Stepwise mutation of a nanobody against ribosomal protein bL12

The target was the bacterial large ribosomal subunit protein bL12.

Target sequence: MTKDQIIEAIKGMTVLELNELVKACEEEFGVSAAAPVMMGGAPGAAAAPVEEKTEFDVVLASAGAEKIKVIKVVRELTGLGLKEAKDLVDGAPKTLKEGVSKQEAEEIKAKLTEVGASVEVK

Starting nanobody sequence: EVKLVESGGGLVQPGGSLRLSCAASGSTSSIAVMGWYRQTPGKQRDLVADIRDDGSTYYGDSVKGRFTISRDNTKNTVYLQMNSLKPEDTAVYYCYGLTEAFEDYWGQGTQVTVSS

Modelled complex:
């Protein structure tokens, strides 16, 4: 059976059918579901839900005294135009980013805190 | 108080060039960022480019590689060199300034028309 025939068969499967095939392969080869993600995020791969929070929102709570410096950082982070970034800083508290990793959120907080802003990671 | 005075707009053929100028009067030490927005009828003003007093620049995606912003801090004047102009660049171009006191100002607008 050629590689191309196998690929065509997989394309014809529902997500449920593919999941059953994966389970059968695990049983046949004596491997566990703990194997590393082999496809690097393949659509058919079932990732176990992660209980800890993995997405964070970064909120500019206060711009502090150095608003021009805060605007520079906000623009680098958000891509906003100058007027839009000025309005965001004026309207604090405002959300800067949604759904970012904890590491990214803490990096953003550190950059903004360095220029005198107050930031909340939620 | 800062006043922004634009010049250099006009009619140009596609592929042509124009240079816009915006001179700020008032206080030369109070202007942290200067730049340009443009507006077509029925749409919001979109960022074209801006430049800080330290020389760092920002460009809108649609103008990168074609437009160059520069600033003469001694004259408190910002320039926008617009090359390879397209009909889509037709708009009213507004100068925008943000002072170190966190106050913003707009110019009156200058029309740029790119048409054969």
């Amino acid at each position: 059976m050629t590689k191309d025939q196998i690929i065509e068969a997989i394309k014809g499967m529902t997500v449920l059918e593919l999941n059953e095939l994966v389970k059968a392969c695990e049983e046949e080869f004596g491997v566990s579901a703990a194997a590393p993600v082999m496809m690097g995020g393949a659509p058919g791969a079932a990732a176990a839900p992660v209980e800890e929070k993995t997405e964070f929102d970064v909120v500019l709570a206060s711009a502090g005294a150095e608003k021009i410096k805060v605007i520079k950082v906000v623009r680098e982070l958000t891509g906003l135009g100058l007027k839009e970034a000025k309005d965001l800083v004026d309207g604090a508290p405002k959300t800067l980013k949604e759904g970012v990793s904890k590491q990214e959120a803490e990096e953003i907080k550190a950059k903004l805190t360095e220029v005198g802003a107050s930031v909340e990671v939620k | 108080e800062v006043k922004l005075v634009e010049s250099g707009g006009g009619l140009v053929q596609p592929g042509g060039s124009l240079r816009l100028s915006c001179a700020a009067s008032g206080s030369t030490s109070s202007i942290a960022v200067m730049g340009w927005y443009r507006q077509t009828p029925g749409k919001q003003r979109d960022l074209v480019a801006d430049i800080r007093d330290d020389g760092s620049t920002y460009y809108g995606d649609s103008v990168k590689g074609r437009f160059t912003i520069s600033r003469d801090n001694t004259k408190n004047t910002v320039y926008l060199q617009m090359n390879s102009l397209k009909p889509e660049d037709t708009a009213v171009y507004y100068c925008y300034g943000l002072t170190e006191a966190f106050e913003d100002y707009w110019g009156q607008g200058t029309q740029v028309t790119v048409s054969s």

All structures and changes in binding described here were computed from predicted interfaces, and none was measured.

The first step changed the binder's D to Q at position 54 and D to A at position 104. The predicted complex was far less stable, so the starting design remained the current lead. D54 in CDR2 had made no steady contact, but D104 in CDR3 had formed salt bridges with target K83 and K86. Losing that charge was the likelier cause, although the variant could not be placed reliably.

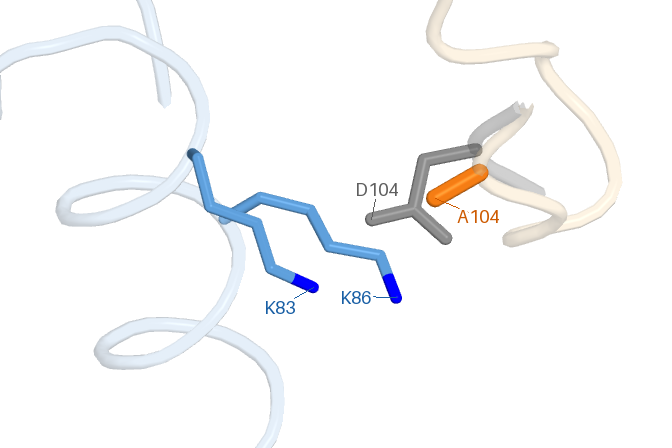
D to A at position 104, overlaid on the earlier pose, with the old side chain gray, the new one orange and target K83 and K86 blue. In every panel, a dashed line is a polar contact in that particular model; the description keeps to bonds found in a majority of the models.

The second step made V to I at position 33 and D to E at position 104. Predicted affinity went down, and neither mutation was kept. V33 in CDR1 had rested against target L82, while D104 had paired with the two lysines. Both mutations preserved the chemistry and added a carbon, and without a dependable pose the loss went unexplained.

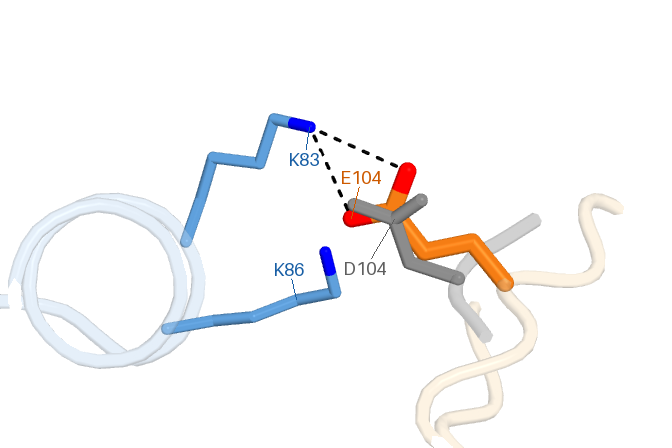
D to E at position 104, beside target K83 and K86.

Next came A to T at position 32 and L to Y at position 98, which put modelled binding far below the current lead. Binder A32 had touched target I68, and L98 in CDR3 had lain against I68 and K86. Larger, more polar groups may have fitted poorly there, but no convincing pose emerged.

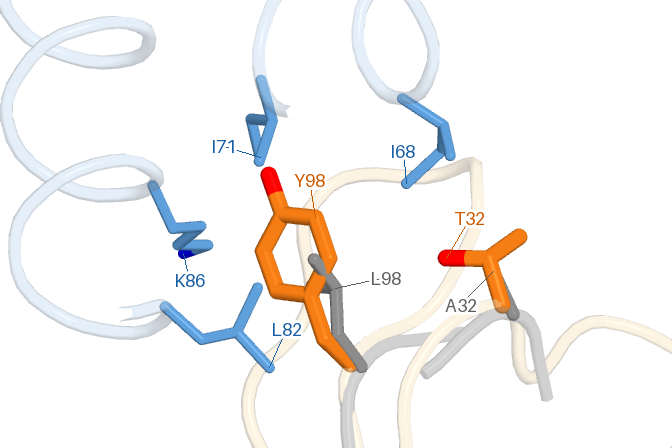
L to Y at position 98 and A to T at position 32, overlaid on the earlier pose, with target I68, I71, L82 and K86.

D to Q at position 50 with L to F at position 98 was predicted to be strongly affinity-reducing, and was also discarded. Binder D50 in CDR2 had made a salt bridge to target R75 and touched L82. Glutamine could not supply that charge, and position 98 again received a ring. Either could have mattered, as the pose was uncertain.

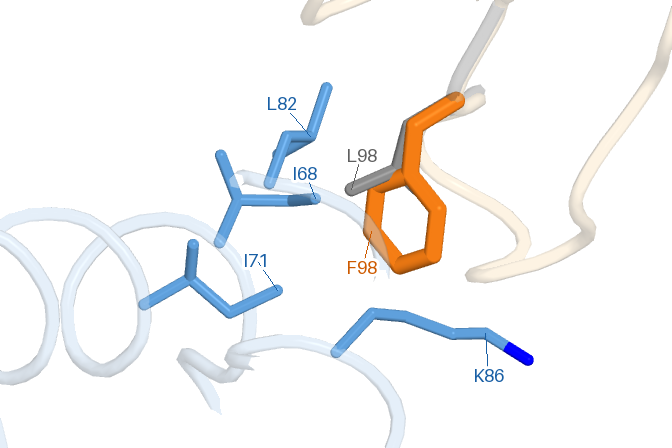
L to F at position 98, overlaid on the earlier pose, among target I68, I71, L82 and K86.

The fifth step combined D to S at position 50, R to G at position 52 and T to I at position 99. Against the current lead, computed binding was far weaker, with no reliable placement. Binder R52 had only grazed target I68 and K72, and T99 had grazed I68, so I suspected mainly the loss of the acid facing target R75.

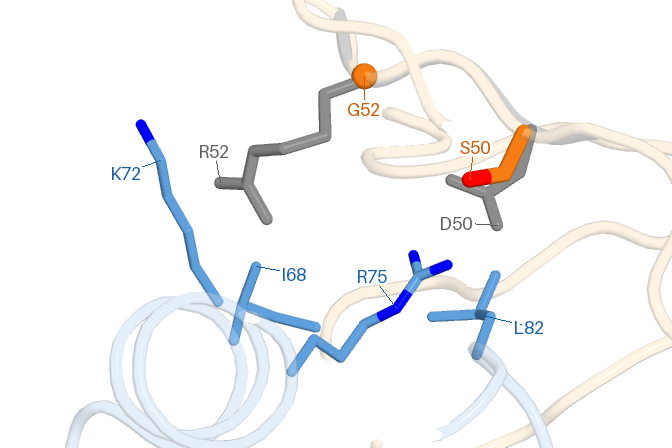
D to S at position 50 and R to G at position 52, overlaid on the earlier pose, with target I68, K72, R75 and L82.

R to F at position 52 and D to E at position 104 were expected to leave binding about as tight, and the current lead stood. Binder F52 settled against target I68 and K72, and binder S56 gained a hydrogen bond to K72. E104 kept the bridge to target K83, but lost K86 and sat near the like-charged D87. A gain in one loop may have cancelled a loss in the other.

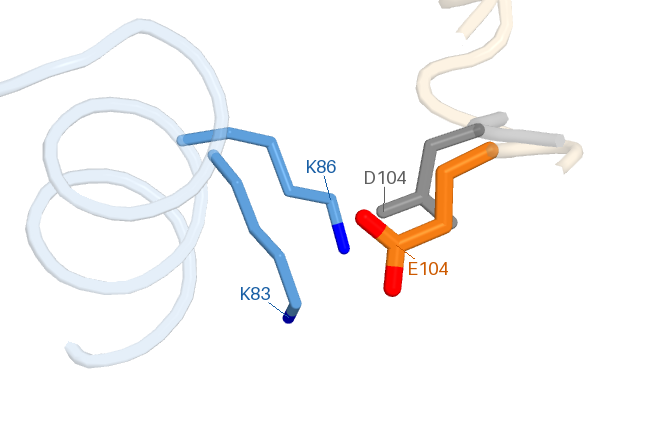
D to E at position 104, with target K83 and K86.

Following V to I at position 33 and E to W at position 100, the modelled complex was more stable, and this variant became the current lead. Binder I33 kept the contact with target L82. In CDR3, W100 lay against target I68, which the glutamate had scarcely reached. Covering a hydrophobic side chain with an indole made chemical sense, though the two contributions were not separated.

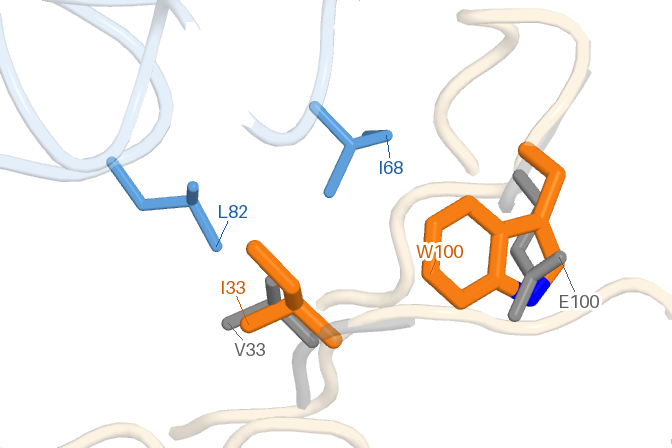
V to I at position 33 and E to W at position 100, with target I68 and L82.

Under F to G at position 102 and D to G at position 104, predicted affinity fell sharply, and both were dropped. Binder F102 had nestled among target K67, I68, I71, K86, V89 and D90, while D104 had bridged to K83. The variant had no trustworthy pose, plausibly because glycines removed both side chains and loosened CDR3.

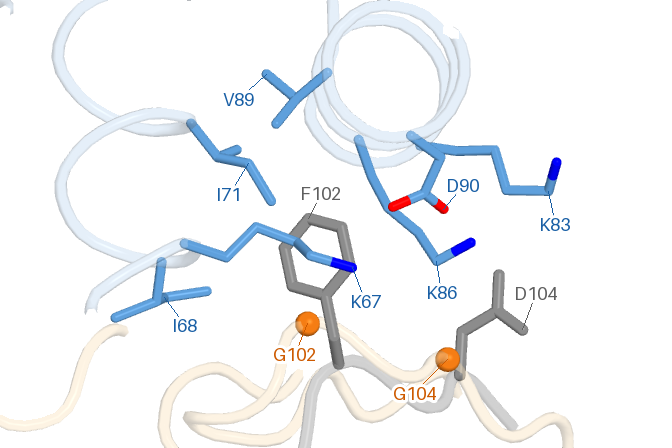
F to G at position 102 and D to G at position 104, with target K67, I68, I71, K83, K86, V89 and D90.

The ninth step made Y to W at position 58, Y to F at position 96 and L to H at position 98. Computed binding dropped far below the current lead, and the pose was unresolved. Binder Y58 had brushed target R75, and Y96 had leaned on L82 and K83. Like tyrosine and phenylalanine, histidine put a ring at position 98, suggesting a poor fit beside target I68 and K86, although none was tested alone.

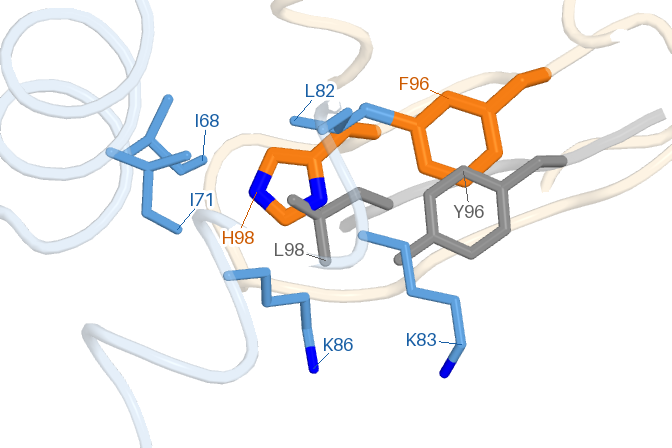
L to H at position 98 and Y to F at position 96, with target I68, I71, L82, K83 and K86.

The mutant carrying I to F at position 33, D to E at position 50 and Y to F at position 58 was strongly affinity-reducing in the prediction and was set aside. Binder F33 still met target L82, E50 kept the R75 bridge and hydrogen bonded to the L82 backbone, and F58 skimmed R75 and G79. These contacts did not explain so large a loss.

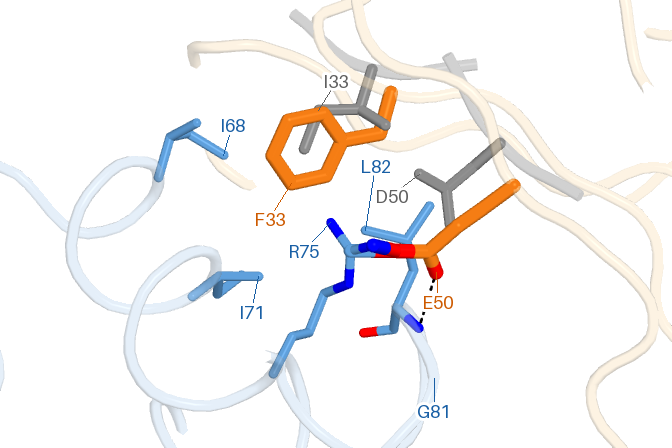
I to F at position 33 and D to E at position 50, with target I68, I71, R75, G81 and L82.

R to Y at position 52 with Y to Q at position 96 gave weaker predicted binding than the current lead. Binder R52 had sat near the positive target residues K72 and R75, whereas Y52 rested on K72 without that repulsion. Q96, however, hardly reached target L82 and gave up K83. Binder Y37 also lost its hydrogen bond to target E84, and D104 its bridge to K83, which probably outweighed any gain in CDR2.

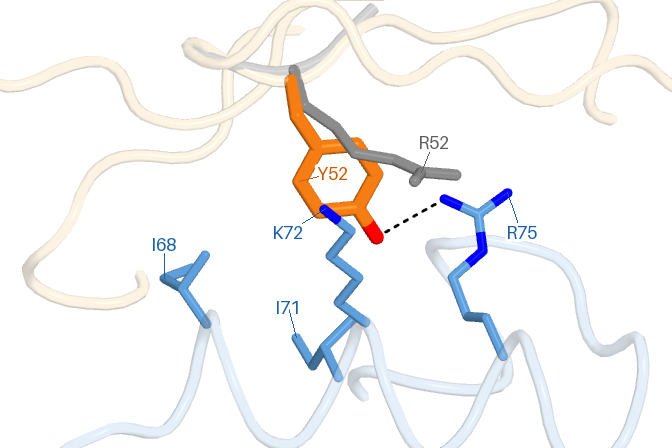
R to Y at position 52, with target I68, K72, R75 and I71.

The twelfth step paired R to Y at position 52 with L to I at position 98. This variant was expected to bind more tightly and became the current lead. Y52 lay against target I71 and K72 and hydrogen bonded to R75, while I98 traded target I68 for L82 and kept K86. Binder I33 picked up I68, S56 bonded to K72, and Y58 closed onto R75. Since the previous step shared Y52, the difference lay in keeping Y96, introducing I98, or both.

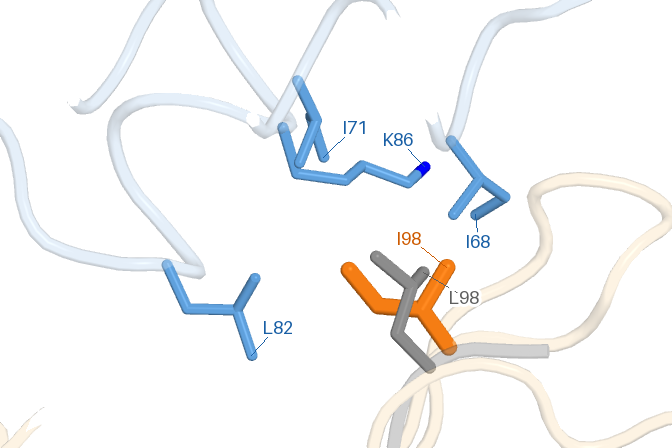
L to I at position 98, with target I68, I71, L82 and K86.

After I to V at position 33 and D to L at position 104, the computed complex was much less stable, and neither was retained. Binder V33 no longer reached target I68. L104 still touched target K86 but could not form the salt bridge, and binder Y96 lost K83. A new contact between binder L47 and target G81 evidently did not compensate.

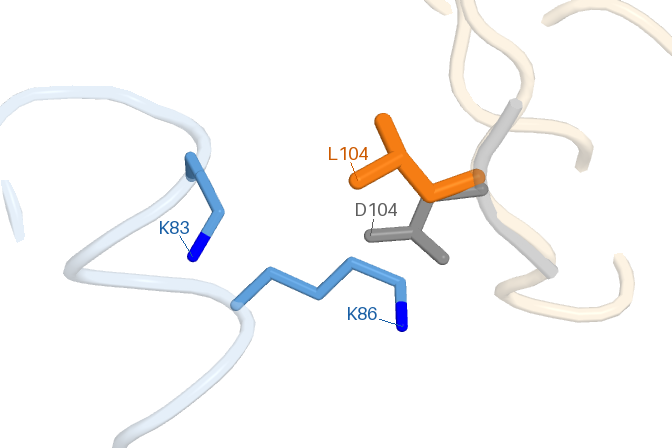
D to L at position 104, beside target K83 and K86.

Under Y to R at position 52, Y to V at position 58 and F to R at position 102, predicted affinity fell far below that of the current lead. No credible pose remained. The mutations removed the rings facing target K72 and R75, along with the broadly engaged F102 side chain. Two added arginines probably also suited this lysine-rich surface poorly.

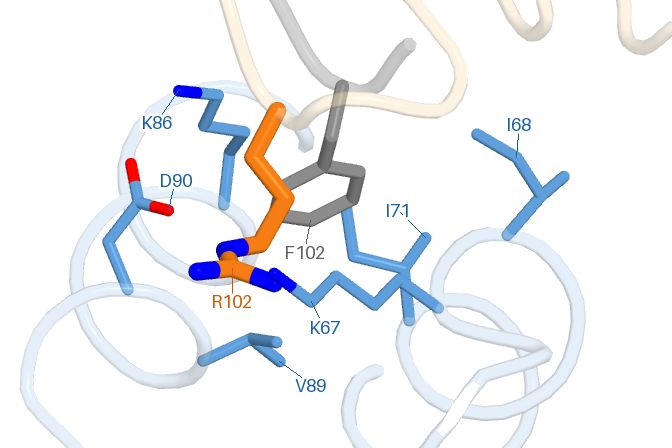
F to R at position 102, overlaid on the earlier pose, with target K67, I68, I71, K86, V89 and D90.

Y to V at position 52, D to N at position 54 and Y to K at position 58 took modelled binding below the current lead. V52 kept target K72 but lost I71 and the hydrogen bond to R75. N54 gave up a salt bridge that D54 had by then formed with K72, although binder D53 made one instead. K58 still touched R75, but brought a like charge to it.

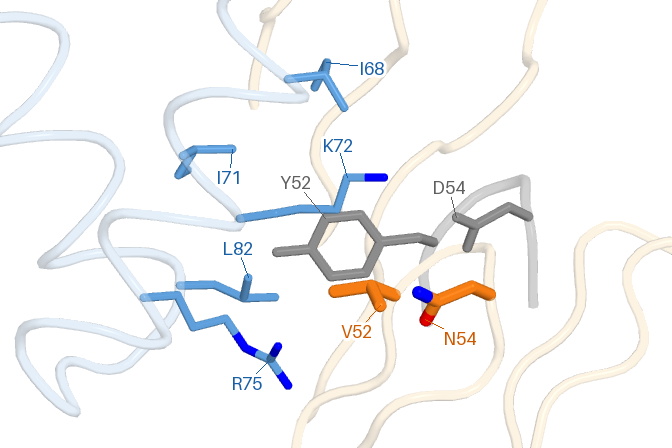
Y to V at position 52 and D to N at position 54, with target I68, I71, K72, R75 and L82.

S to G at position 30 with S to K at position 56 was predicted to be roughly affinity-neutral and was not adopted. Binder position 30 had no steady contact either way. K56 lost the serine's hydrogen bond to target K72, suggesting that this bond contributed little.

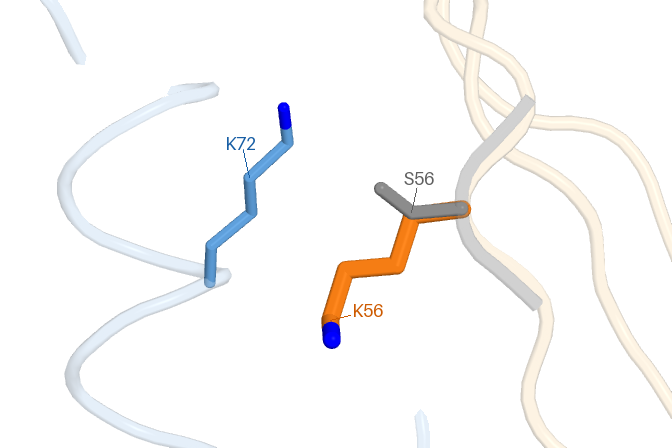
S to K at position 56, with target K72.

S to G at position 30, S to L at position 56 and Y to N at position 58 gave stronger computed binding, and all three entered the current lead. G30 made no steady contact, L56 replaced the hydrogen bond to target K72 with packing, and N58 stayed against R75. Leucine may have suited the lysine's aliphatic stem, but its effect was not isolated.

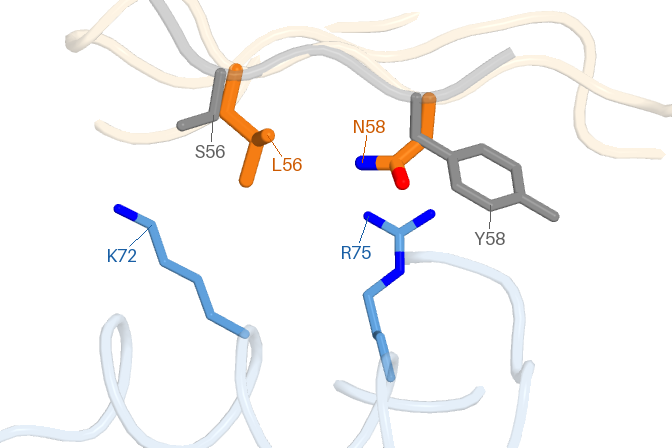
Y to N at position 58 and S to L at position 56, with target K72 and R75.

G to S at position 30, I to V at position 33 and I to L at position 98, all reversions, were expected to leave binding about as tight, so the current lead stayed. V33 lost target I68, while L98 regained it in place of L82, and binder F102 lost a backbone hydrogen bond to K86. Positions 33 and 98 seemed able to share this hydrophobic patch in either arrangement.

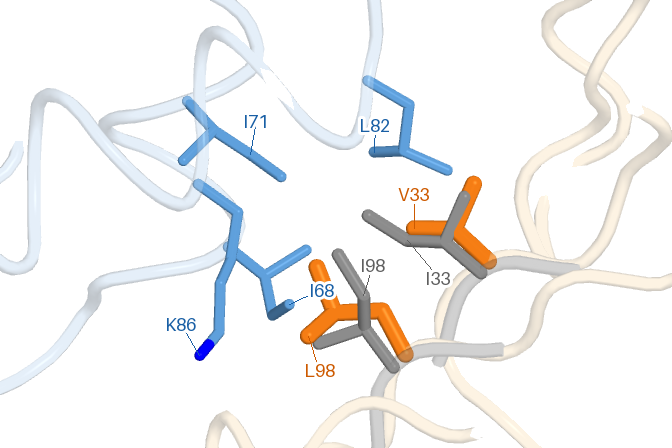
I to L at position 98 and I to V at position 33, with target I68, I71, L82 and K86.

The best design overall came from the seventeenth step and differed from the start by G30, I33, Y52, L56, N58, I98 and W100. Its predicted binding was far better than the starting nanobody's, with moderate confidence in the modelled interface.

Final sequence: EVKLVESGGGLVQPGGSLRLSCAASGSTSGIAIMGWYRQTPGKQRDLVADIYDDGLTNYGDSVKGRFTISRDNTKNTVYLQMNSLKPEDTAVYYCYGITWAFEDYWGQGTQVTVSS

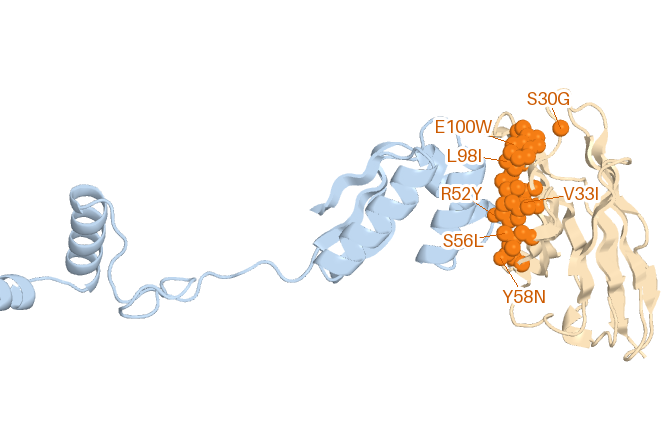
The whole final complex, with the target pale blue, the binder pale orange and the side chains that differ from the start as orange spheres.

The predictions favored a binder that covered the target's hydrophobic I68, I71 and L82 and offered acids to the surrounding basic residues. On the binder, that meant an aromatic F102, branched aliphatic residues at positions 33 and 98, and W100 against target I68. Binder Y96 and framework Y37 held target L82 and K83, with framework W106 also on K83. Binder D50, D54 and D104 paired with target R75, K72 and K83, respectively, while uncharged Y52, L56 and N58 lay along K72 and R75.

The changes to avoid, inferred from mutations that always came in groups, were rings at position 98, replacing F102 or D50, trading Y96 for glutamine, and removing the acid at position 104. Even glutamate in place of aspartate at position 50 or 104 never appeared in a design with better predicted binding.